Editing a minibinder against a bacterial DNA-binding protein

The target was a bacterial DNA-binding protein, or possibly one domain of it.

Target sequence: MSPESNNLIPGSPKEWLVRAKSNLALARAEKPKEVFWEDMCYNAQQAAEKALKAVLQHFQITFRFIHDLEELIDTLEKSGITFPSDLKQAAVLTQYAIETRYPGHFEEITEADYRQALEIANRLVEWAEDVISAHNRNQELK

Starting binder: MTKEERLELLRMMNRLYRAHVLEGKPPEEEVVTKAGNKFRLKVEDGVIYAFNAKDELIMKINQQ

Predicted complex (target, then binder):
Amino acid sequence: MSPESNNLIPGSPKEWLVRAKSNLALARAEKPKEVFWEDMCYNAQQAAEKALKAVLQHFQITFRFIHDLEELIDTLEKSGITFPSDLKQAAVLTQYAIETRYPGHFEEITEADYRQALEIANRLVEWAEDVISAHNRNQELK
Amino acid sequence: MTKEERLELLRMMNRLYRAHVLEGKPPEEEVVTKAGNKFRLKVEDGVIYAFNAKDELIMKINQQ
């Protein structure tokens, strides 16, 4: 039962948000015992990234560095969009989109890390929806 | 490597990438973290690599 994607324009803000919510749903799901917390965090990172891209695309802002959340947020702010200061910690989620494999030495991603990542992703998707909805209402009044 | 040092190193890697892509700066840099550990960072074909002092690859970021 996939979301009905045939009504989505590729690269549109709506497509980015639908895809972000899909990743958020995966991140929120009960973790199977075979799944690593890092995999859950990956879905939270994907949700956050797509939410940021939805806002950037809505305001027709060119963006680069697709997996660098700090850079995406910086681009938003430099374009005049108010970004919640308490969500700037979303930049730490970038680590979950990268290859961090190294032999024999690592600190494991924990459930606590996952819960932080999920909370950030939830709030970021909500923020993105609110910003786009508010802007659409303002455009309708013009 | 602690999570804090990994995040610090990640930020240094992304900073190098931005400096190289946006300002044309050299695609390689040696850095030292707060813990005193040395790393060699390299950007090649849209990928950022980090090598430890033993020249072992420890992290990479694909920005493409």
């Amino acid at each position: 039962m996939s979301p009905e994607s045939n009504n989505l324009i590729p690269g549109s803000p709506k497509e980015w948000l639908v895809r972000a919510k899909s990743n958020l749903a995966l991140a929120r799901a009960e973790k199977p015992k075979e799944v690593f917390w890092e995999d859950m965090c990956y879905n939270a990172q994907q949700a956050a990234e797509k939410a940021l891209k939805a806002v950037l695309q809505h305001f027709q802002i060119t963006f680069r560095f697709i997996h660098d959340l700090e850079e995406l947020i910086d681009t938003l702010e430099k374009s005049g969009i108010t970004f919640p200061s308490d969500l700037k910690q979303a930049a730490v989620l970038t680590q979950y989109a990268i290859e961090t494999r190294y032999p024999g030495h690592f600190e494991e991603i924990t459930e606590a890390d996952y819960r932080q990542a999920l909370e950030i992703a939830n709030r970021l998707v909500e923020w993105a929806e609110d910003v786009i909805s508010a802007h659409n209402r303002n455009q309708e009044l013009k | 490597m602690t999570k804090e040092e990994r995040l610090e190193l990640l930020r240094m890697m992304n900073r190098l990438y931005r400096a190289h892509v946006l300002e044309g700066k050299p695609p390689e840099e040696e850095v030292v973290t707060k813990a005193g550990n040395k790393f060699r960072l390299k950007v090649e074909d849209g990928v950022i690599y980090a090598f430890n002092a033993k020249d072992e690859l420890i992290m990479k970021i694909n920005q493409q």

All structures and effects on binding described here were computed, not measured.

Trial 1 changed binder tyrosine 17 to glutamate, in the first helix, and lysine 34 to glutamate, in a loop. With both present, the hold on the target was predicted to tighten, and the variant became the incumbent. Tyr17 had rested against target Phe65, whereas Glu17 formed a salt bridge with target Arg64, despite lying near the negative target Glu71. Position 34 had no lasting contact either way. The new charge pair was a plausible cause, though neither edit was tested alone.

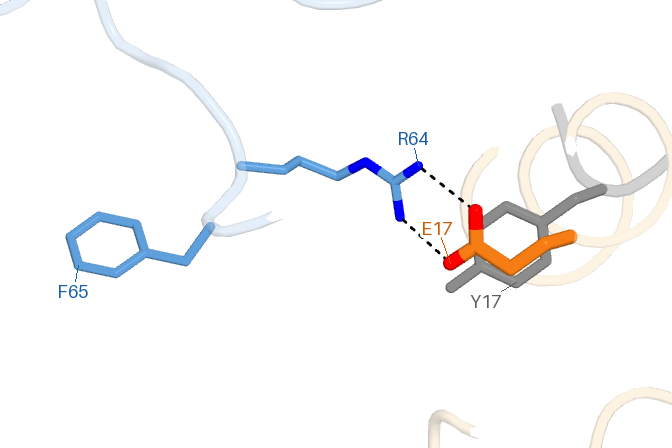
Tyrosine 17 to glutamate beside target Arg64 and Phe65, with the old side chain gray, the new one orange and target residues blue. Throughout, dashed lines are the polar contacts of just the one model drawn; the text goes by what most predictions agree on, which may be fewer bonds.

Trial 2 changed glutamine 63 to asparagine and glutamine 64 to asparagine in the binder's tail. Together, the edits were a large improvement for predicted binding and were carried forward. Asn63, like the longer glutamine, lay against target Ile66 and hydrogen bonded to the backbone of target His67, while position 64 gave up a faint touch on that histidine. These contacts did not explain the gain.

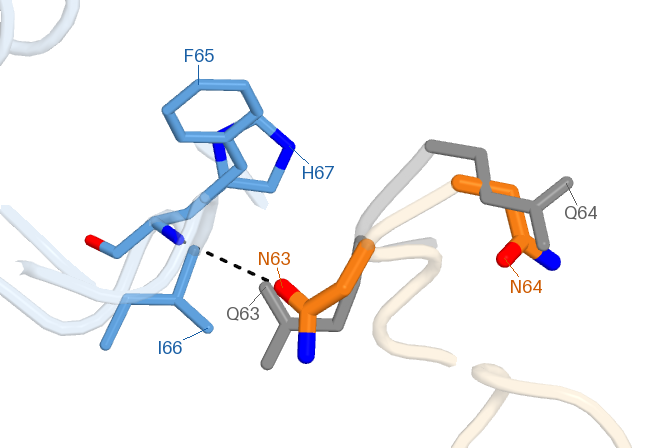
Glutamine 63 to asparagine and glutamine 64 to asparagine, with target Phe65, Ile66 and His67.

Trial 3 changed asparagine 14 to tyrosine and arginine 18 to aspartate in the first helix. The variant's predicted affinity came out far behind the incumbent's. Binder Asn14 had sat against target Asp68, and binder Arg18 had formed a salt bridge with it while leaning on target Glu71. The variant could not be placed reliably, but a bulky ring and a negative charge plausibly suited this acidic patch poorly.

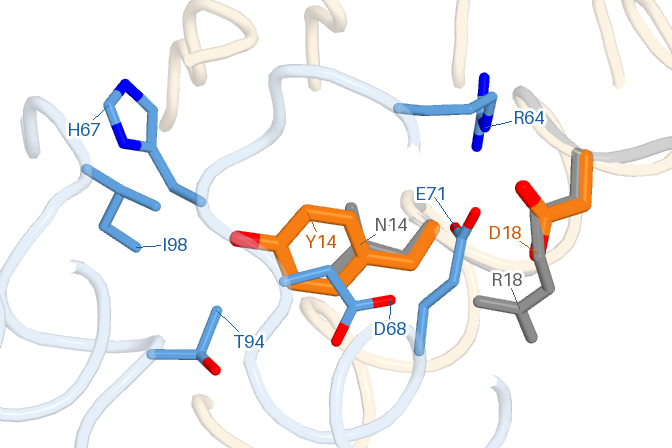
Asparagine 14 to tyrosine and arginine 18 to aspartate, laid onto the earlier pose near target Asp68 and Glu71.

Trial 4 changed leucine 10 to phenylalanine in the same helix. Once this edit was made, the modelled interaction was severely undermined. Leucine had nestled against target Thr94, Gln95 and Ile98, and phenylalanine lost the Gln95 contact. Both are hydrophobic, so the rigid ring was probably the wrong shape.

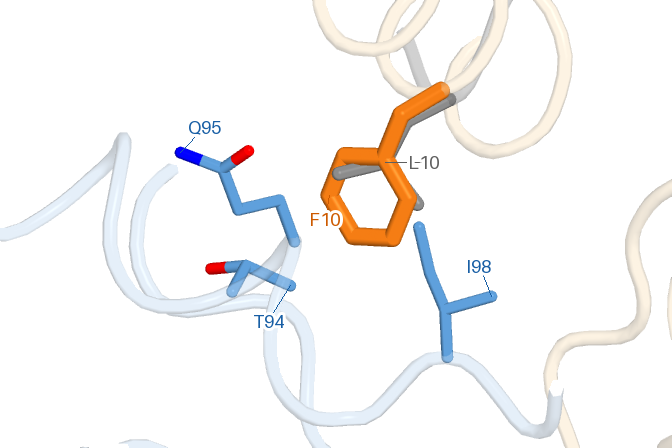
Leucine 10 to phenylalanine, with target Thr94, Gln95 and Ile98.

Trial 5 returned glutamate 17 to tyrosine and changed lysine 60 to alanine in the fourth strand. There was reason to expect much weaker binding. The salt bridges from binder position 17 to target Arg64 and from position 60 to target Glu99 both disappeared, although Ala60 kept the backbone hydrogen bond to Glu99. The binder's tail also let go of target Ile66 and His67. Either edit could have been responsible.

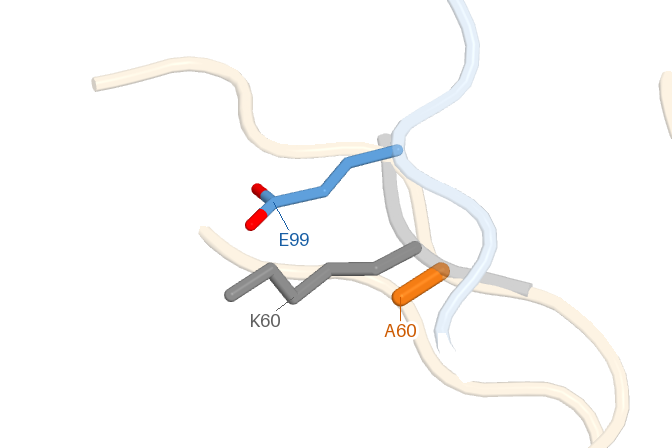
Lysine 60 to alanine, with target Glu99.

Trial 6 changed arginine 11 to valine in the first helix and methionine 59 to isoleucine in the fourth strand. In silico, affinity declined steeply relative to the incumbent. Position 11 only grazed target Glu70 before and after. Met59 had packed against target Phe106, but the branched isoleucine merely brushed target Arg101, and binder Lys60 lost its salt bridge. New salt bridges from binder Arg15 and Arg18 to target Glu70 evidently did not compensate.

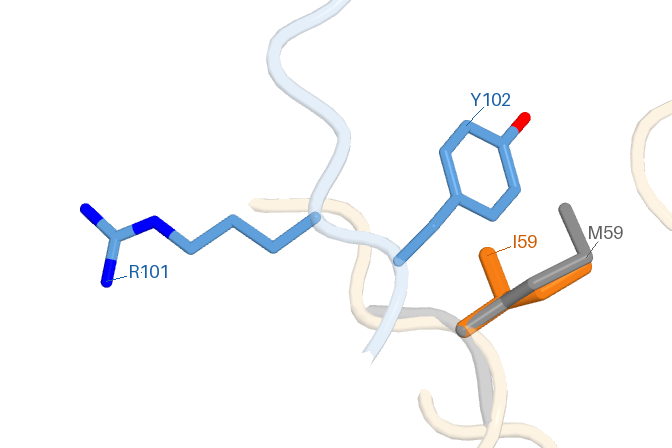
Methionine 59 to isoleucine near target Arg101 and Tyr102, with the old binder laid onto the new pose.

Trial 7 changed methionine 1 to arginine and threonine 2 to asparagine at the binder's N-terminus. With these edits present, the hold on the target was predicted to loosen. Met1 had made backbone hydrogen bonds with target His105 and Glu107 and covered target Phe106, while Arg1 found no stable partner. Asn2 picked up His105 and Phe106, but binder Lys3 lost its backbone bond to Glu107, suggesting a less secure grip on this target loop.

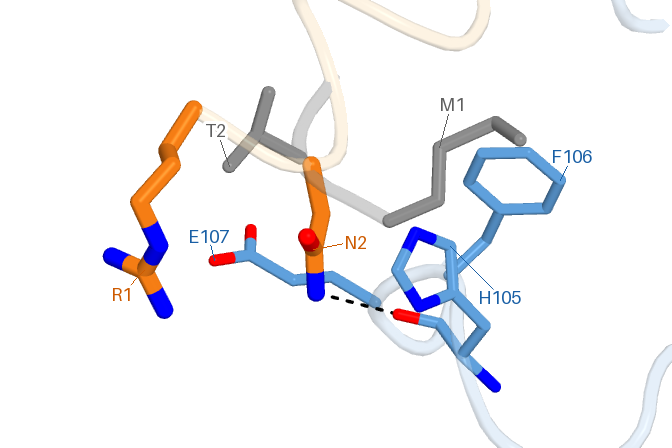
Methionine 1 to arginine and threonine 2 to asparagine near target His105, Phe106 and Glu107, with the old binder laid onto the new pose.

Trial 8 changed methionine 1 to histidine and methionine 59 to arginine. Introduced together, they were a major setback for predicted binding. Both methionines had packed against target Phe106. His1 lost the backbone bonds and only skimmed target Glu107, and Arg59 scarcely reached target Ile98 and Phe106. Polar side chains were probably poor partners for that aromatic ring.

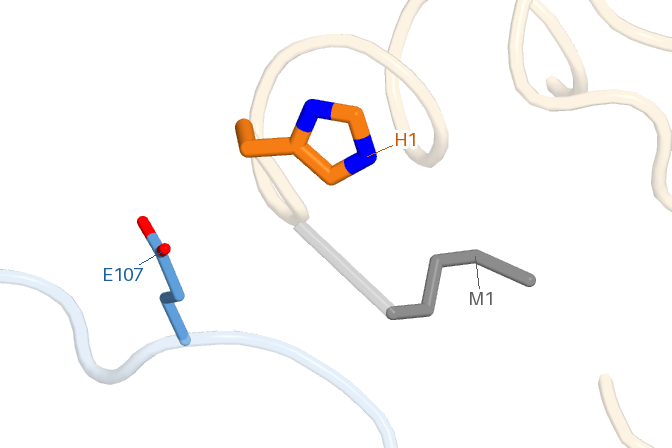
Methionine 1 to histidine near target Glu107, with the old binder laid onto the new pose.

Trial 9 changed leucine 7 to phenylalanine in the first helix and methionine 59 to glutamate. The variant's computed affinity came out behind the incumbent's. Phe7 kept target Val92 but traded target Gln95 for Ala91. Glu59 made only glancing contact with the hydrophobic target Ile98 and Phe106, and neighboring binder Lys60 lost its backbone bond to target Glu99. The edits' separate effects were unknown.

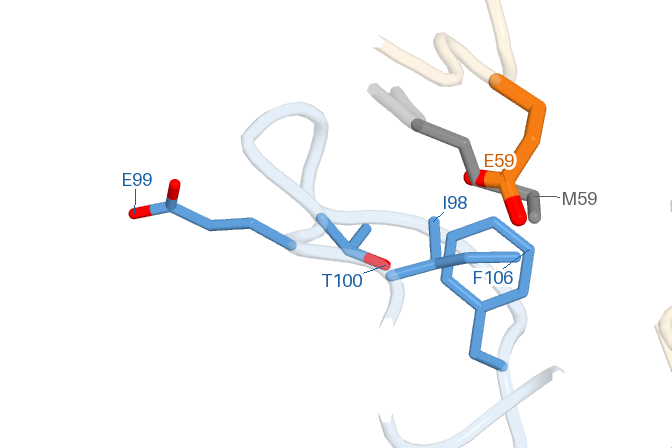
Methionine 59 to glutamate, with target Ile98, Glu99, Thr100 and Phe106.

Trial 10 changed arginine 6 to proline and asparagine 14 to histidine, both in the first helix. Once they were made, the predicted interaction was greatly undermined. Pro6 still met target Phe106, and His14 added target Thr94 to the Asp68 contact. However, binder Met1 and Lys3 lost their backbone bonds to the target. Proline cannot donate a helical hydrogen bond and may have distorted the N-terminus, though the histidine could also have contributed.

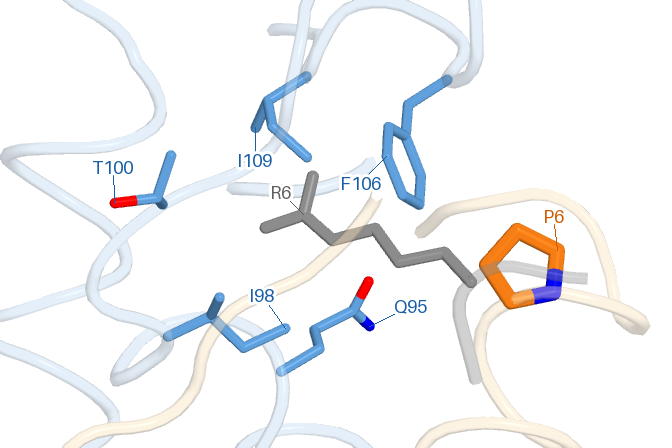
Arginine 6 to proline, with target Gln95, Ile98, Thr100, Phe106 and Ile109.

Trial 11 changed glutamate 56 to threonine, in the loop before the fourth strand, and asparagine 63 to methionine. Binding was expected to be much weaker. Position 56 had no persistent contact in either form. Met63, whose side chain is nonpolar, lost both target Ile66 and the hydrogen bond to target His67. Binder Met1 also lost its backbone bonds, so the disturbance reached beyond the tail.

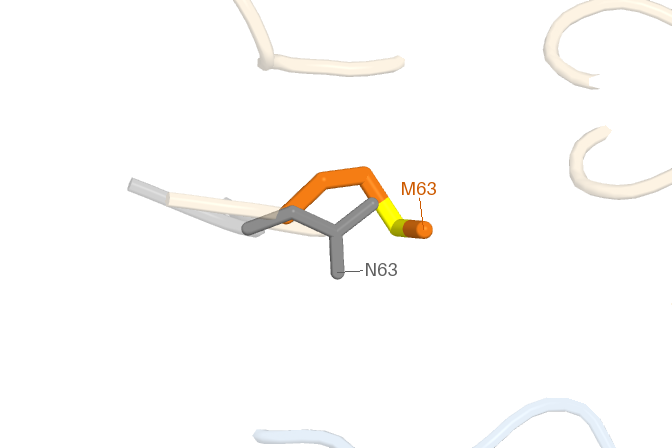
Asparagine 63 to methionine, with the old binder laid onto the new pose and no target residue near enough to draw.

Trial 12 changed isoleucine 58 to valine in the fourth strand. In silico, affinity was on par with the incumbent, which was retained. Isoleucine had made a backbone bond with target Arg101 and packed against target Tyr102, while the smaller valine only brushed target Tyr102 and His105. The thinner contacts did not explain the even result.

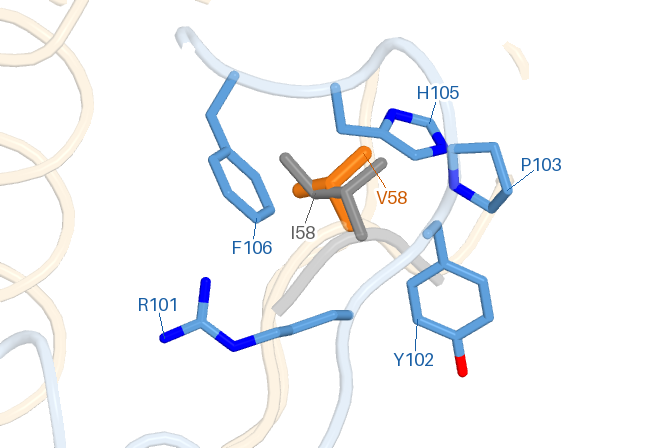
Isoleucine 58 to valine, with target Arg101, Tyr102 and His105.

Trial 13 changed leucine 7 to methionine. With this edit present, the hold on the target was predicted to stay about the same, and the incumbent stood. Methionine lay against target Val92 and Gln95 as leucine had, consistent with their similar size and hydrophobicity.

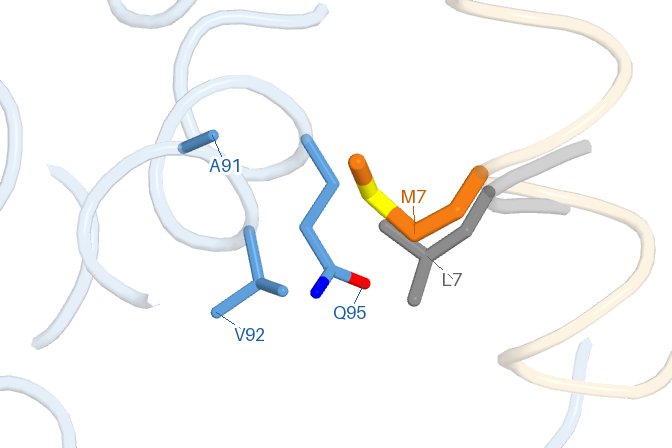
Leucine 7 to methionine, with target Ala91, Val92 and Gln95.

Trial 14 changed lysine 60 to leucine and asparagine 63 to tyrosine. The pair was a large setback for modelled binding. Leu60 kept the backbone bond and packing with target Glu99 but could not form the salt bridge. Tyr63 lay against target Ile66 and His67, yet both it and binder Asn62 lacked the earlier hydrogen bonds to His67. Packing apparently could not replace these polar interactions.

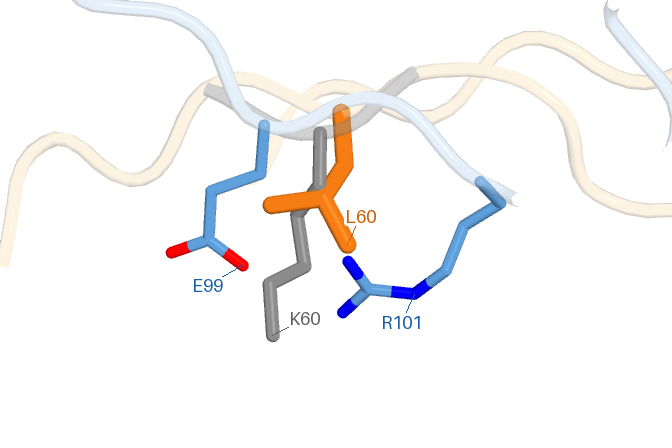
Lysine 60 to leucine, with target Glu99 and Arg101.

Trial 15 changed leucine 57 to methionine, just before the fourth strand. The variant's predicted affinity came out ahead, and it became the incumbent. Leucine had hardly reached target Arg101 and Tyr102, whereas methionine settled against Arg101. Binder Glu56 and Ile58 gained packing with target Pro103, and binder Met1 gained a backbone bond with target Gly104. The longer, flexible side chain may have helped this region seat more closely.

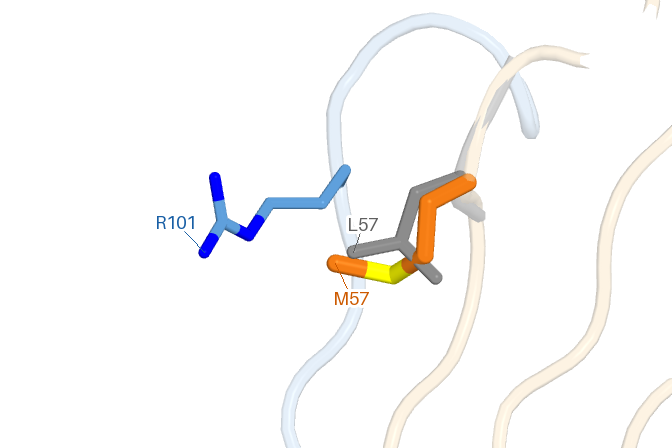
Leucine 57 to methionine, with target Arg101.

Trial 16 changed asparagine 14 to leucine. Once this edit was made, the computed interaction was heavily undermined. Leucine kept target Asp68 and added target Thr94, but it put a nonpolar group beside a carboxylate, which was probably unfavorable. Binder Leu7 also lost target Val92, and binder Glu56 lost target Pro103.

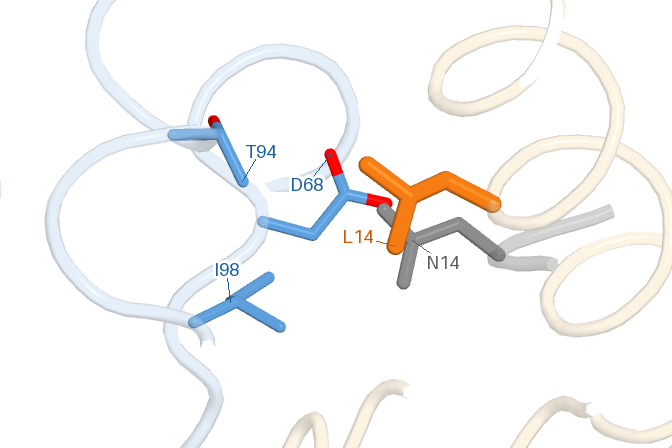
Asparagine 14 to leucine, with target Asp68, Thr94 and Ile98.

Trial 17 changed asparagine 14 to glutamate. There was reason to expect far weaker binding, and no dependable pose emerged. Repulsion from target Asp68, which the asparagine had touched, was a plausible cause. With the other replacements here, this suggested a need for a small, neutral, polar side chain.

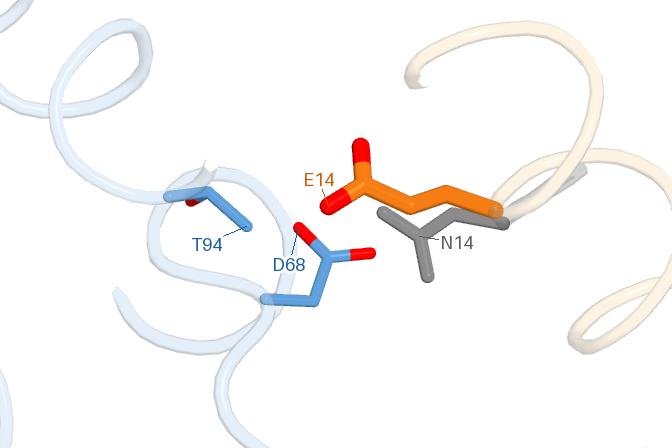
Asparagine 14 to glutamate, with target Asp68 and Thr94.

Trial 18 changed leucine 7 to arginine. In silico, affinity was level with the incumbent, and the edit was not kept. Arginine preserved the packing against target Val92 and Gln95, presumably through the hydrocarbon part of its side chain.

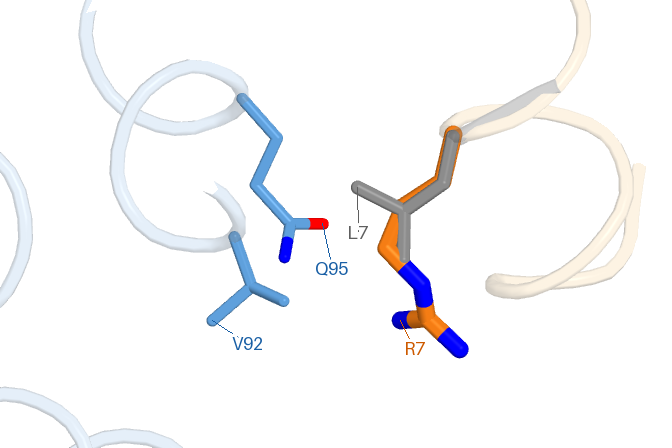
Leucine 7 to arginine, with target Val92 and Gln95.

Trial 19 changed isoleucine 58 to valine and lysine 60 to alanine. With both present, the hold on the target was predicted to loosen. Val58 kept its backbone bond with target Arg101 and its packing against target Pro103 and Gly104, but lost target Phe106. Ala60 retained only the backbone bond to target Glu99. Since the valine had been neutral on an earlier incumbent, losing the lysine was the likelier cause.

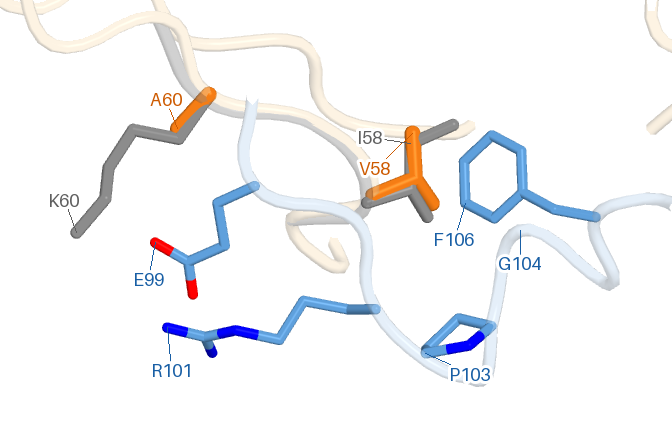
Isoleucine 58 to valine and lysine 60 to alanine, with target Glu99, Arg101, Pro103, Gly104 and Phe106.

The best design came from trial 15 and was predicted to bind far better than the start, with a confidently modelled interface. It carried Glu17, Glu34, Met57, Asn63 and Asn64.

Final binder: MTKEERLELLRMMNRLERAHVLEGKPPEEEVVTEAGNKFRLKVEDGVIYAFNAKDEMIMKINNN

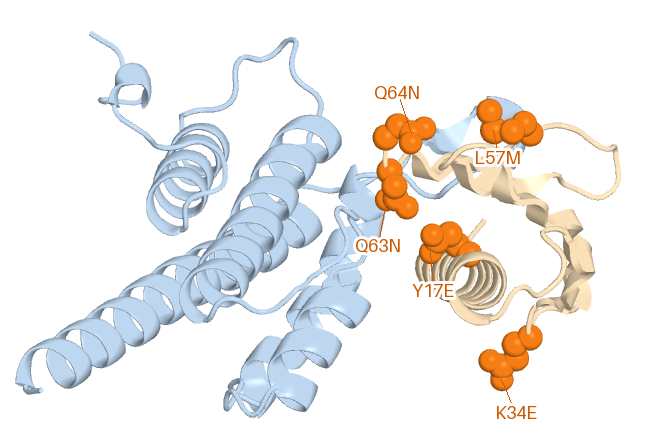
The final complex, with the target pale blue, the binder pale orange and side chains that differ from the start as orange spheres.

Along the binder's first helix, the predictions favored leucine at position 10 against target Thr94, Gln95 and Ile98, and asparagine at 14 beside target Asp68. The best design also paired binder Glu17 with target Arg64, Arg18 with target Asp68, and Lys3 with target Asp113. Position 7 accepted leucine, methionine or arginine.

Around the fourth strand, they favored backbone pairing with target Glu99 and Arg101, methionine at 57, isoleucine or valine at 58, and lysine at 60 for the salt bridge to Glu99. Methionines at 1 and 59 against target Phe106, and asparagine at 63 bonding to target His67, were also preferred, although the evidence for positions 1, 17, 18, 59, 60 and 63 came from paired edits.

The clearest things to avoid were phenylalanine at 10 and leucine or glutamate at 14. Variants with proline at 6, an acid at 18, or replacements at 1, 59 or 60 were also predicted to bind less well.